# Mutating a nanobody against an MmcQ/YjbR family protein

The target is an MmcQ/YjbR family DNA-binding protein.

Target sequence: MATTWADVDELAGRLPGAEARVAHEGSPAWHAGRHTFARLRWDDDGRELVQVWTGEMDTEPALADRRDTFVRIDTFRYRVTMWARLDRLDRSELAELLLESYDIRGGRRRRGTTGLDDLLR

Starting nanobody, numbered sequentially along its chain: QVQLVESGGGLVQAGGSLRLSCAASGINSRIHMLGWYRQAPGKERELVAGIYLTIDTIYYADSVKGRFTISRDNAKNTVYLQMNSLKPEDTAVYYCAAVSGRLDILYYWGQGTQVTVSS

The two are predicted to dock like this:
């Protein structure tokens, strides 16, 4: 089942201490404390993209077959952020991406026992 | 070519109301939000209210919720900001904006209209 930003809101809202925010440019976002871990953007055709962070610096070769889903990958200092088409993700994939991003962006210590199964209930 | 022209600013007593208008032209499919920003002296320009063109939602900054209402008249290509129960801290230059929420953010700004709220 393809996802939308509404799925991001539902899943991210289940993460401990996660708070919905709006960026200066008006983009809806989710924060762990001061750090954004998910942000809404759009591609040139108006499709929804989610910005997430990942800790794997060697992900670009692994994503070569998936660049129609992961349309942009940026490295800034020691952080990797990527932009994924929500309409090409299922809910399980989206939950995995959100949990990883939340952990990287400082949520790991707030998470307690909340895991992937809890997001997907 | 995106063009935005604001009107309706002025001087008003605290507790009063103003309605700002923004005549918008050249809005294209890359624009995902039409909004009102404001900038007080010595402060950064901040988003006050926005209408998303691609999702069915409206945003308000916490400082204006319940007092301000943003609306759009598609037939006239006009965006409005109804400002009620005005406070001196609402004093600012108000800017209409069209914003592309694409990977590279692009803002289109109006010229701004001054709103001054006296005690």
């Amino acid at each position: 089942m393809a996802t939308t930003w509404a799925d991001v809101d539902e899943l991210a809202g289940r993460l401990p201490g996660a708070e919905a925010r709006v960026a200066h440019e008006g983009s809806p976002a989710w924060h762990a404390g001061r750090h954004t871990f998910a942000r809404l953007r759009w591609d040139d055709d108006g499709r929804e993209l989610v910005q997430v962070w990942t800790g794997e610096m060697d992900t670009e070769p692994a994503l070569a077959d998936r660049r129609d889903t992961f349309v942009r990958i940026d490295t800034f200092r020691y952080r990797v952020t990527m932009w994924a088409r929500l309409d090409r993700l299922d809910r399980s994939e989206l939950a995995e991406l959100l949990l990883e991003s939340y952990d990287i962006r400082g949520g790991r210590r707030r998470r307690g026992t909340t895991g992937l199964d809890d997001l997907l209930r | 070519q995106v063009q935005l022209v604001e009107s309706g600013g002025g001087l008003v007593q605290a507790g009063g109301s103003l309605r700002l208008s923004c005549a918008a032209s050249g809005i294209n499919s890359r624009i995902h939000m039409l909004g009102w920003y404001r900038q007080a002296p010595g402060k950064e320009r901040e988003l006050v209210a926005g209408i998303y063109l691609t999702i069915d939602t409206i945003y308000y900054a916490d400082s204006v919720k319940g007092r301000f209402t943003i609306s759009r008249d598609n037939a006239k290509n006009t965006v409005y900001l109804q400002m009620n129960s005005l406070k001196p801290e609402d004093t600012a230059v108000y800017y209409c904006a069209a914003v592309s929420g694409r990977l590279d953010i692009l803002y289109y700004w109006g010229q701004g209209t001054q709103v001054t709220v006296s005690s």

Every structure and binding effect described here is computed, not measured.

## Step 1: T54S/Y59I

Problem: In the binder's CDR2, T54 hydrogen-bonds to and touches target W42, while Y59 rests on target V22. What does T54S/Y59I do?

Solution: The pair ranks worse than the start, which remains the working design. No reliable pose emerges, so the cost cannot be traced to either smaller side chain.

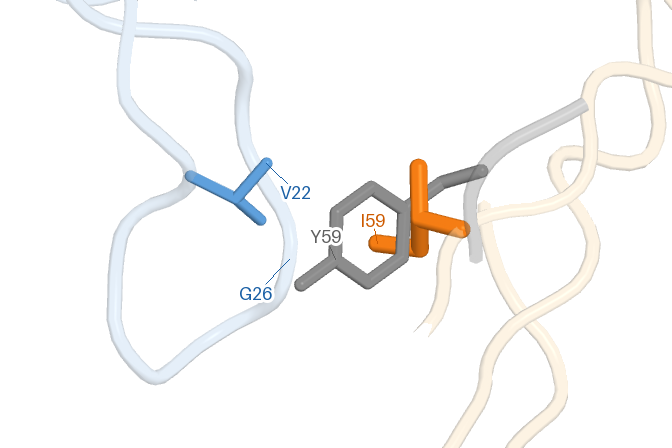
Y59I near target V22 and G26, with the old side chain gray, the new one orange and target residues blue. These views use one predicted model apiece and draw its polar contacts as dashes; the text counts only contacts that most of the models share.

## Step 2: H32R/R102F

Problem: Binder H32, in CDR1, leans on target W42. R102, in CDR3, hydrogen-bonds with the target's R41, D43 and D44. How does H32R/R102F fare?

Solution: It is computed to be unfavorable and is dropped. Its placement is uncertain, but phenylalanine may suit the acidic D43 and D44 less well than arginine.

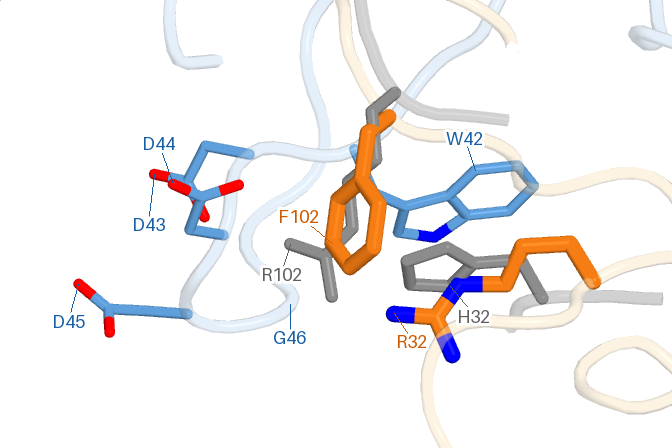
H32R/R102F with target W42, D43 and D44.

## Step 3: D104N

Problem: Binder D104, in CDR3, forms a salt bridge with target R72. What follows from D104N?

Solution: The variant ranks far worse and is discarded. Asparagine keeps the size but removes the charge, which may matter near R72, though there is no dependable pose to confirm this.

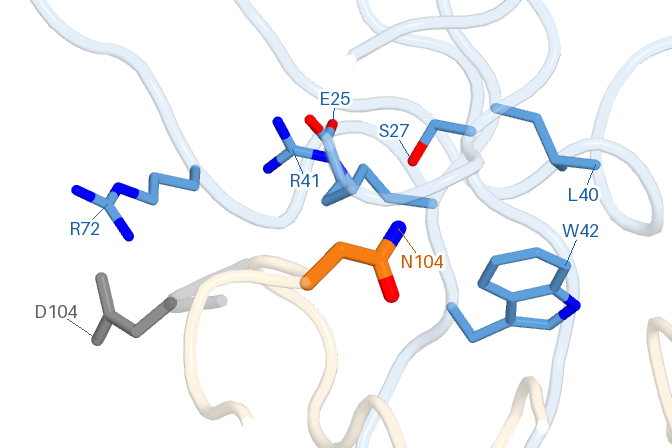
D104N laid onto the earlier design's pose, near target R41 and R72.

## Step 4: Y52W/L103Q

Problem: Binder Y52, in CDR2, touches target G26 and hydrogen-bonds to its backbone. L103, in CDR3, bonds through its backbone to target R41 and nestles against L49, R72 and W83. What about Y52W/L103Q?

Solution: The combination is computed to be strongly unfavorable and is set aside. The model cannot place it with confidence. Polar glutamine may fit the largely hydrophobic patch poorly, or losing the tyrosine hydroxyl may be responsible.

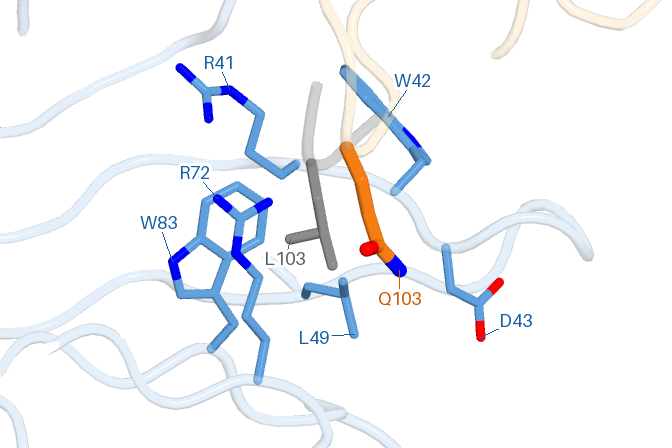
L103Q with target R41, L49, R72 and W83.

## Step 5: H32F/G101I

Problem: Binder H32 contacts target W42, and G101, in CDR3, shares a backbone-to-backbone hydrogen bond with the same residue. How does H32F/G101I rank?

Solution: It ranks far worse, so the start stays in place. With both mutations made together and no trustworthy pose, the cause is unresolved.

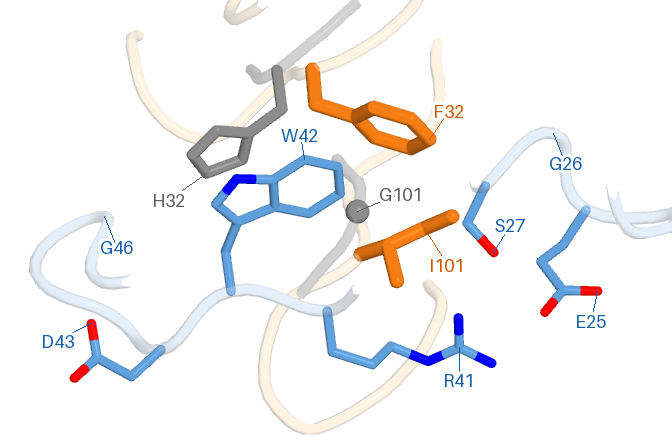
H32F/G101I near target E25, G26, S27 and W42.

## Step 6: G101Y

Problem: Binder G101 meets the target only through its backbone bond to W42. What happens with G101Y?

Solution: This mutation is computed to be strongly favorable and enters the working design. Tyrosine keeps the backbone bond, lies against target E25, G26, S27 and W42, and hydrogen-bonds to the backbone of E25 and G26. Binder I55 gains contact with target P28 and L40, while binder M33 and Y37 lose theirs with target G26 and H24. The ring probably fills space that glycine leaves empty.

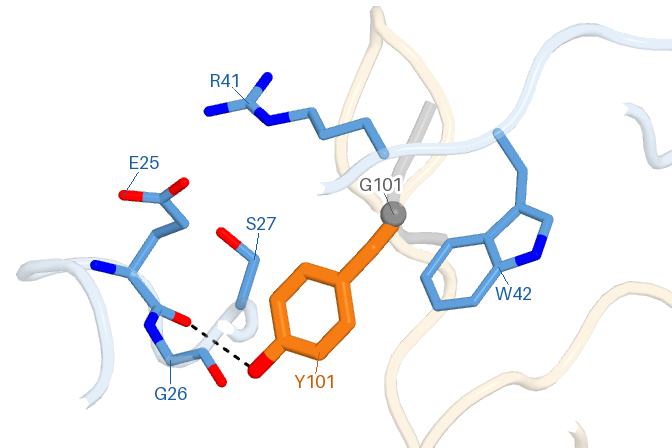
G101Y among target E25, G26, S27 and W42.

## Step 7: Y59E

Problem: Binder Y59 sits against target V22. What is the effect of Y59E?

Solution: It ranks far worse than the working design and is rejected. Glutamate still reaches V22, but the pose shifts. A charged, flexible chain is likely a poor substitute for a ring on this nonpolar residue.

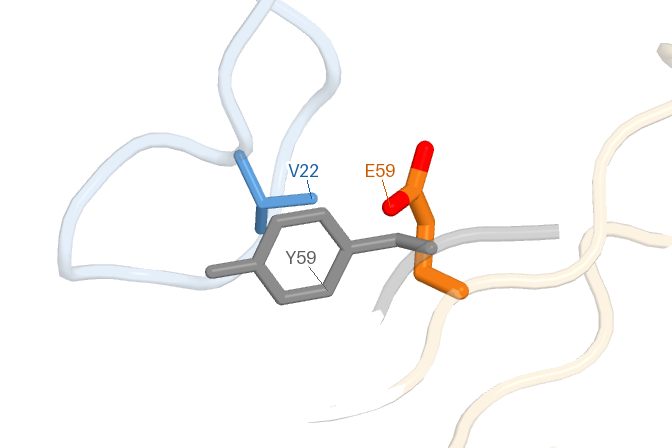
Y59E beside target V22.

## Step 8: I55L/Y101N

Problem: Binder I55, in CDR2, touches target W5, P28 and L40, while Y101 spans target E25 to S27 and W42. How does I55L/Y101N compare?

Solution: The pair is computed to be unfavorable and is not kept. Leucine holds L40 and reaches W42 but leaves W5 and P28. Asparagine retains E25 and W42 but gives up G26 and S27. Either loss could explain the result.

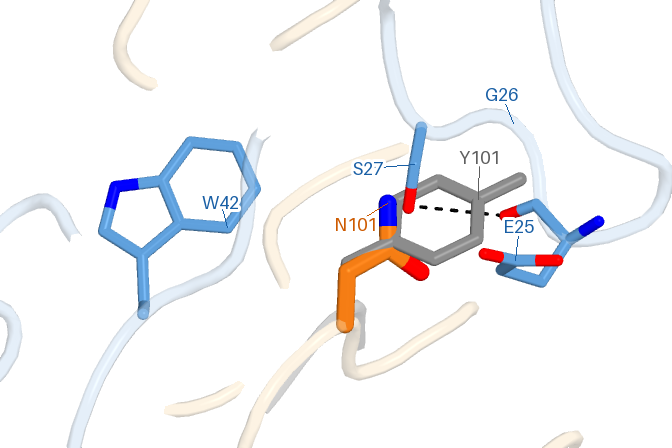
Y101N with target E25, G26, S27 and W42.

## Step 9: I55P

Problem: Binder I55 lies on the nonpolar surface of target W5, P28 and L40. What does I55P do?

Solution: The variant ranks far worse, leaving isoleucine in place. Proline makes no lasting contact with the target. It probably lacks the reach, and its rigid backbone may distort CDR2.

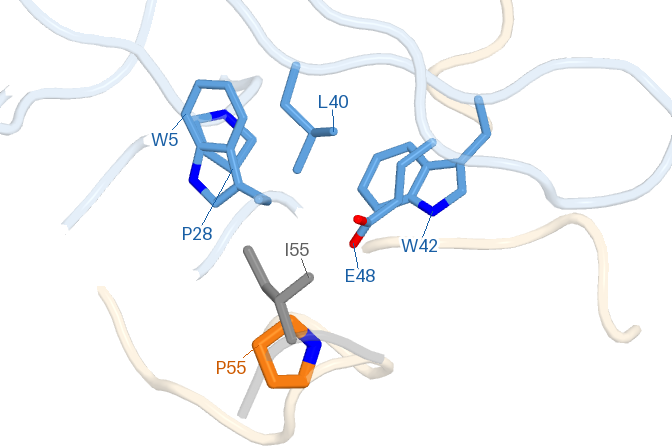
I55P near target W5, P28 and L40.

## Step 10: Y101S

Problem: Binder Y101 offers both a ring and a hydroxyl to target E25 through S27, and also touches W42. How does Y101S fare?

Solution: It is computed to be unfavorable, so tyrosine stays. Serine hydrogen-bonds to target E25, S27 and W42 but no longer covers E25 through S27, and binder I55 comes away from target P28 and L40. Hydrogen bonds apparently cannot replace bulk here.

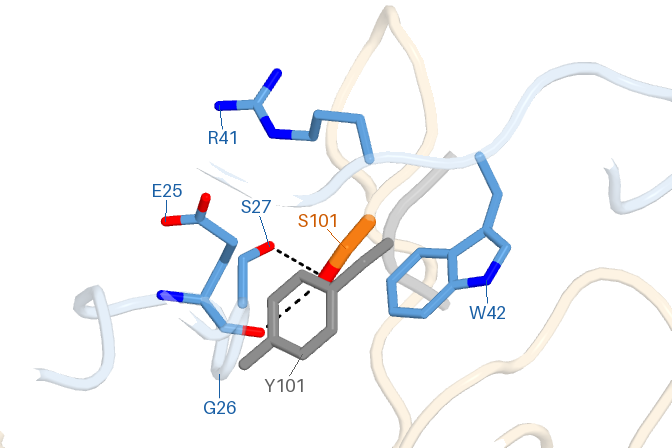
Y101S with target E25, G26, S27 and W42.

## Step 11: H32N

Problem: Binder H32 rests against target W42. What comes of H32N?

Solution: The ranking is about the same, and the working design keeps histidine. Asparagine also touches W42, suggesting that this contact needs no ring. Binder R102 trades its salt bridge with target D44 for contacts with W42 and D43.

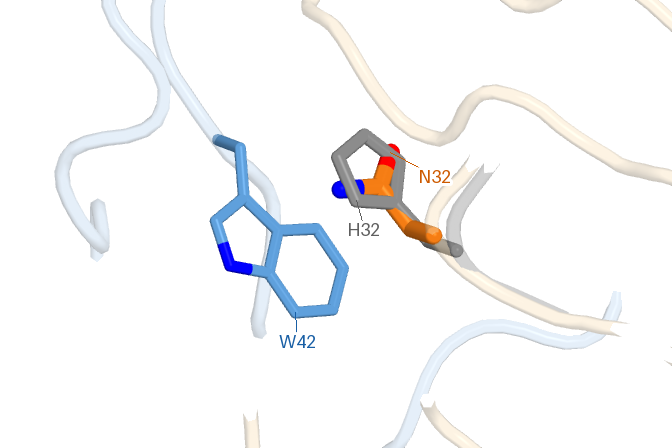
H32N beside target W42.

## Step 12: L103I

Problem: Binder L103 now touches target R41, L49 and W83, with its backbone bonded to R41. What does L103I change?

Solution: It ranks worse and is dropped. Isoleucine keeps the backbone bond, L49 and W83, but rests on R72 instead of R41. With chemistry so similar, branching closer to the backbone is the likely drawback.

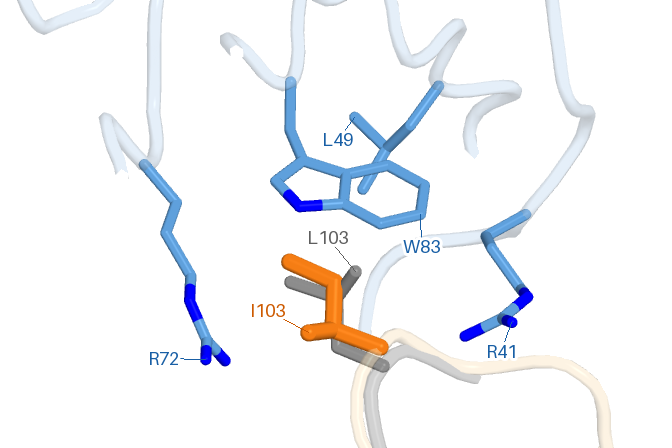
L103I among target R41, L49, R72 and W83.

## Step 13: Y59H/I105V

Problem: Binder Y59 contacts target V22, and I105, in CDR3, contacts target E25 and R41. How does Y59H/I105V rank?

Solution: The pair ranks better, and both mutations join the working design. Histidine keeps a ring on V22, while valine touches R41 but not E25. These contacts do not explain the gain, and neither mutation can be credited alone.

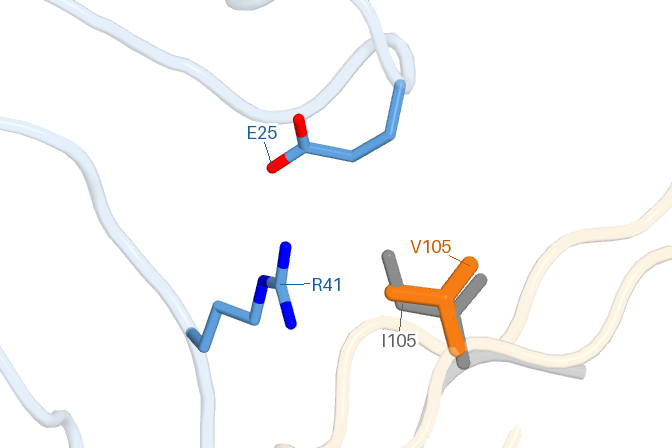
I105V near target E25 and R41.

## Step 14: Y101D/Y107F

Problem: Binder Y101 covers target E25 through S27 and W42. Y107, in CDR3, touches target E25 and hydrogen-bonds to its backbone. What follows from Y101D/Y107F?

Solution: This is computed to be strongly unfavorable and is discarded. No convincing pose results. Aspartate removes bulk and may repel E25, while phenylalanine lacks a hydrogen-bonding hydroxyl, so both could contribute.

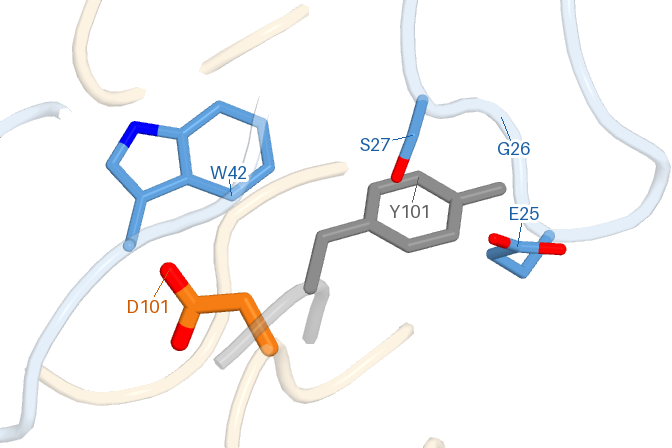
Y101D near target E25, G26, S27 and W42.

## Step 15: T54K/L103M

Problem: Binder T54 now only grazes target W42. L103 touches target L49 and W83 and bonds through its backbone to R41. What does T54K/L103M do?

Solution: The pair is computed to be favorable and is carried forward. Lysine settles against W42, and methionine keeps the backbone bond while contacting R41, L49, R72 and W83. Longer, flexible chains may fit these surfaces more closely, although their separate contributions are unknown.

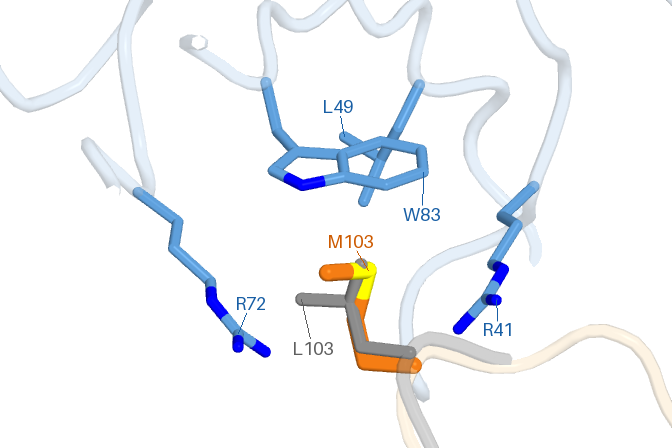
L103M among target R41, L49, R72 and W83.

## Step 16: Y101F/Y107R

Problem: Binder Y101 hydrogen-bonds to the backbone of target E25 and G26, and Y107 both touches E25 and bonds to its backbone. How does Y101F/Y107R compare?

Solution: It ranks about level with the working design, which is retained. Phenylalanine covers the same residues as tyrosine without the bonds to E25 and G26, and arginine preserves the bond from position 107. The hydroxyl at 101 seems dispensable, unless arginine offsets its loss.

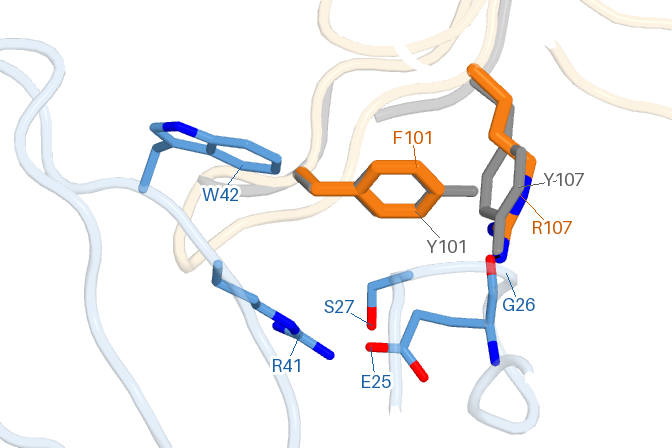
Y101F/Y107R with target E25, G26, S27 and W42.

## Step 17: Y101I

Problem: Binder Y101 lays an aromatic ring against target E25, G26, S27 and W42. What is the effect of Y101I?

Solution: The change is computed to be roughly neutral and is not adopted. Isoleucine touches those same residues plus target R41, though binder I55 loses target P28 and L40. Nonpolar bulk appears to matter more than aromaticity. This also casts suspicion on H32F in step 5, although the rest of the binder differs there.

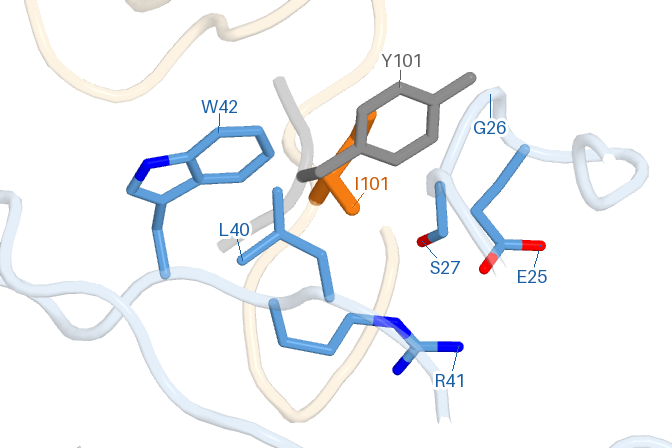
Y101I among target E25, G26, S27, R41 and W42.

## Step 18: Y52W/H59V

Problem: Binder Y52 hydrogen-bonds to the backbone of target G26 and touches P28, while H59 rests on target V22. How does Y52W/H59V fare?

Solution: It ranks far worse and is rejected. Tryptophan spreads over G26, S27, P28 and W42 but loses the hydrogen bond, and valine still touches V22. Binder D104 regains its salt bridge with target R72, but framework residues L47 and D62 lose their contacts with target V22 and R21. The missing bond or the missing ring at 59 may outweigh the added contact.

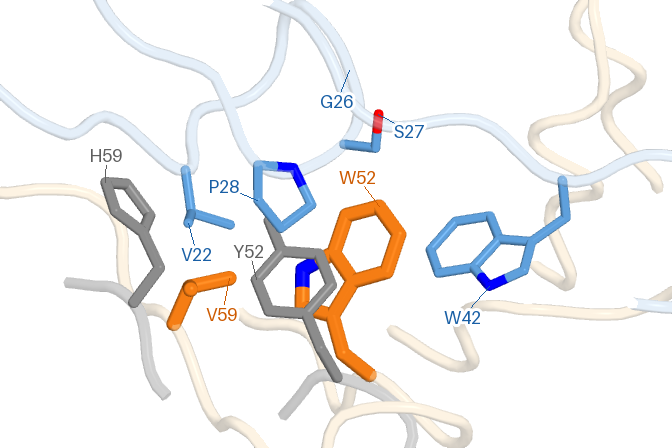
Y52W/H59V with target V22, G26, S27, P28 and W42.

## The final design

The best design comes from step 15 and carries T54K/Y59H/G101Y/L103M/I105V. It ranks far better than the start, and its interface is predicted with confidence.

Final sequence: QVQLVESGGGLVQAGGSLRLSCAASGINSRIHMLGWYRQAPGKERELVAGIYLKIDTIHYADSVKGRFTISRDNAKNTVYLQMNSLKPEDTAVYYCAAVSYRMDVLYYWGQGTQVTVSS

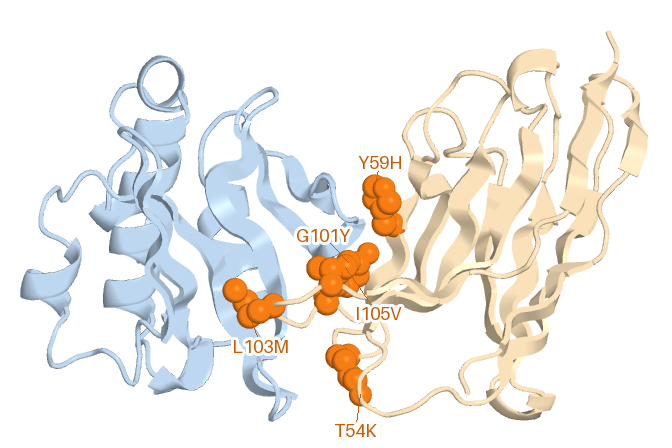
The whole final complex, with the target pale blue, the binder pale orange and side chains that differ from the start as orange spheres.

## What the target wants

The predictions favor a binder whose CDR3 makes backbone hydrogen bonds to target R41 and W42 and fills the surface around them. Binder position 101 does best with a bulky, largely nonpolar side chain against target E25 through S27 and W42: tyrosine, isoleucine or probably phenylalanine. At 103, leucine or methionine suits the target's L49 and W83 patch. Binder R102 pairs with target D44, and Y107 bonds to the backbone of target E25.

In CDR2, the predictions favor tyrosine at 52 for target G26, isoleucine at 55 for P28 and L40, and a ring at 59 for V22. Binder H32 and K54 both rest on target W42, with asparagine tolerated at 32.

The predictions disfavor glycine or serine at binder position 101, isoleucine at 103, proline at 55 and glutamate at 59. D104 also appears worth keeping, although its salt bridge is absent from the final model. Y52W, L103Q, Y101N and Y101D occur only in pairs that rank worse, so the case against each is less certain.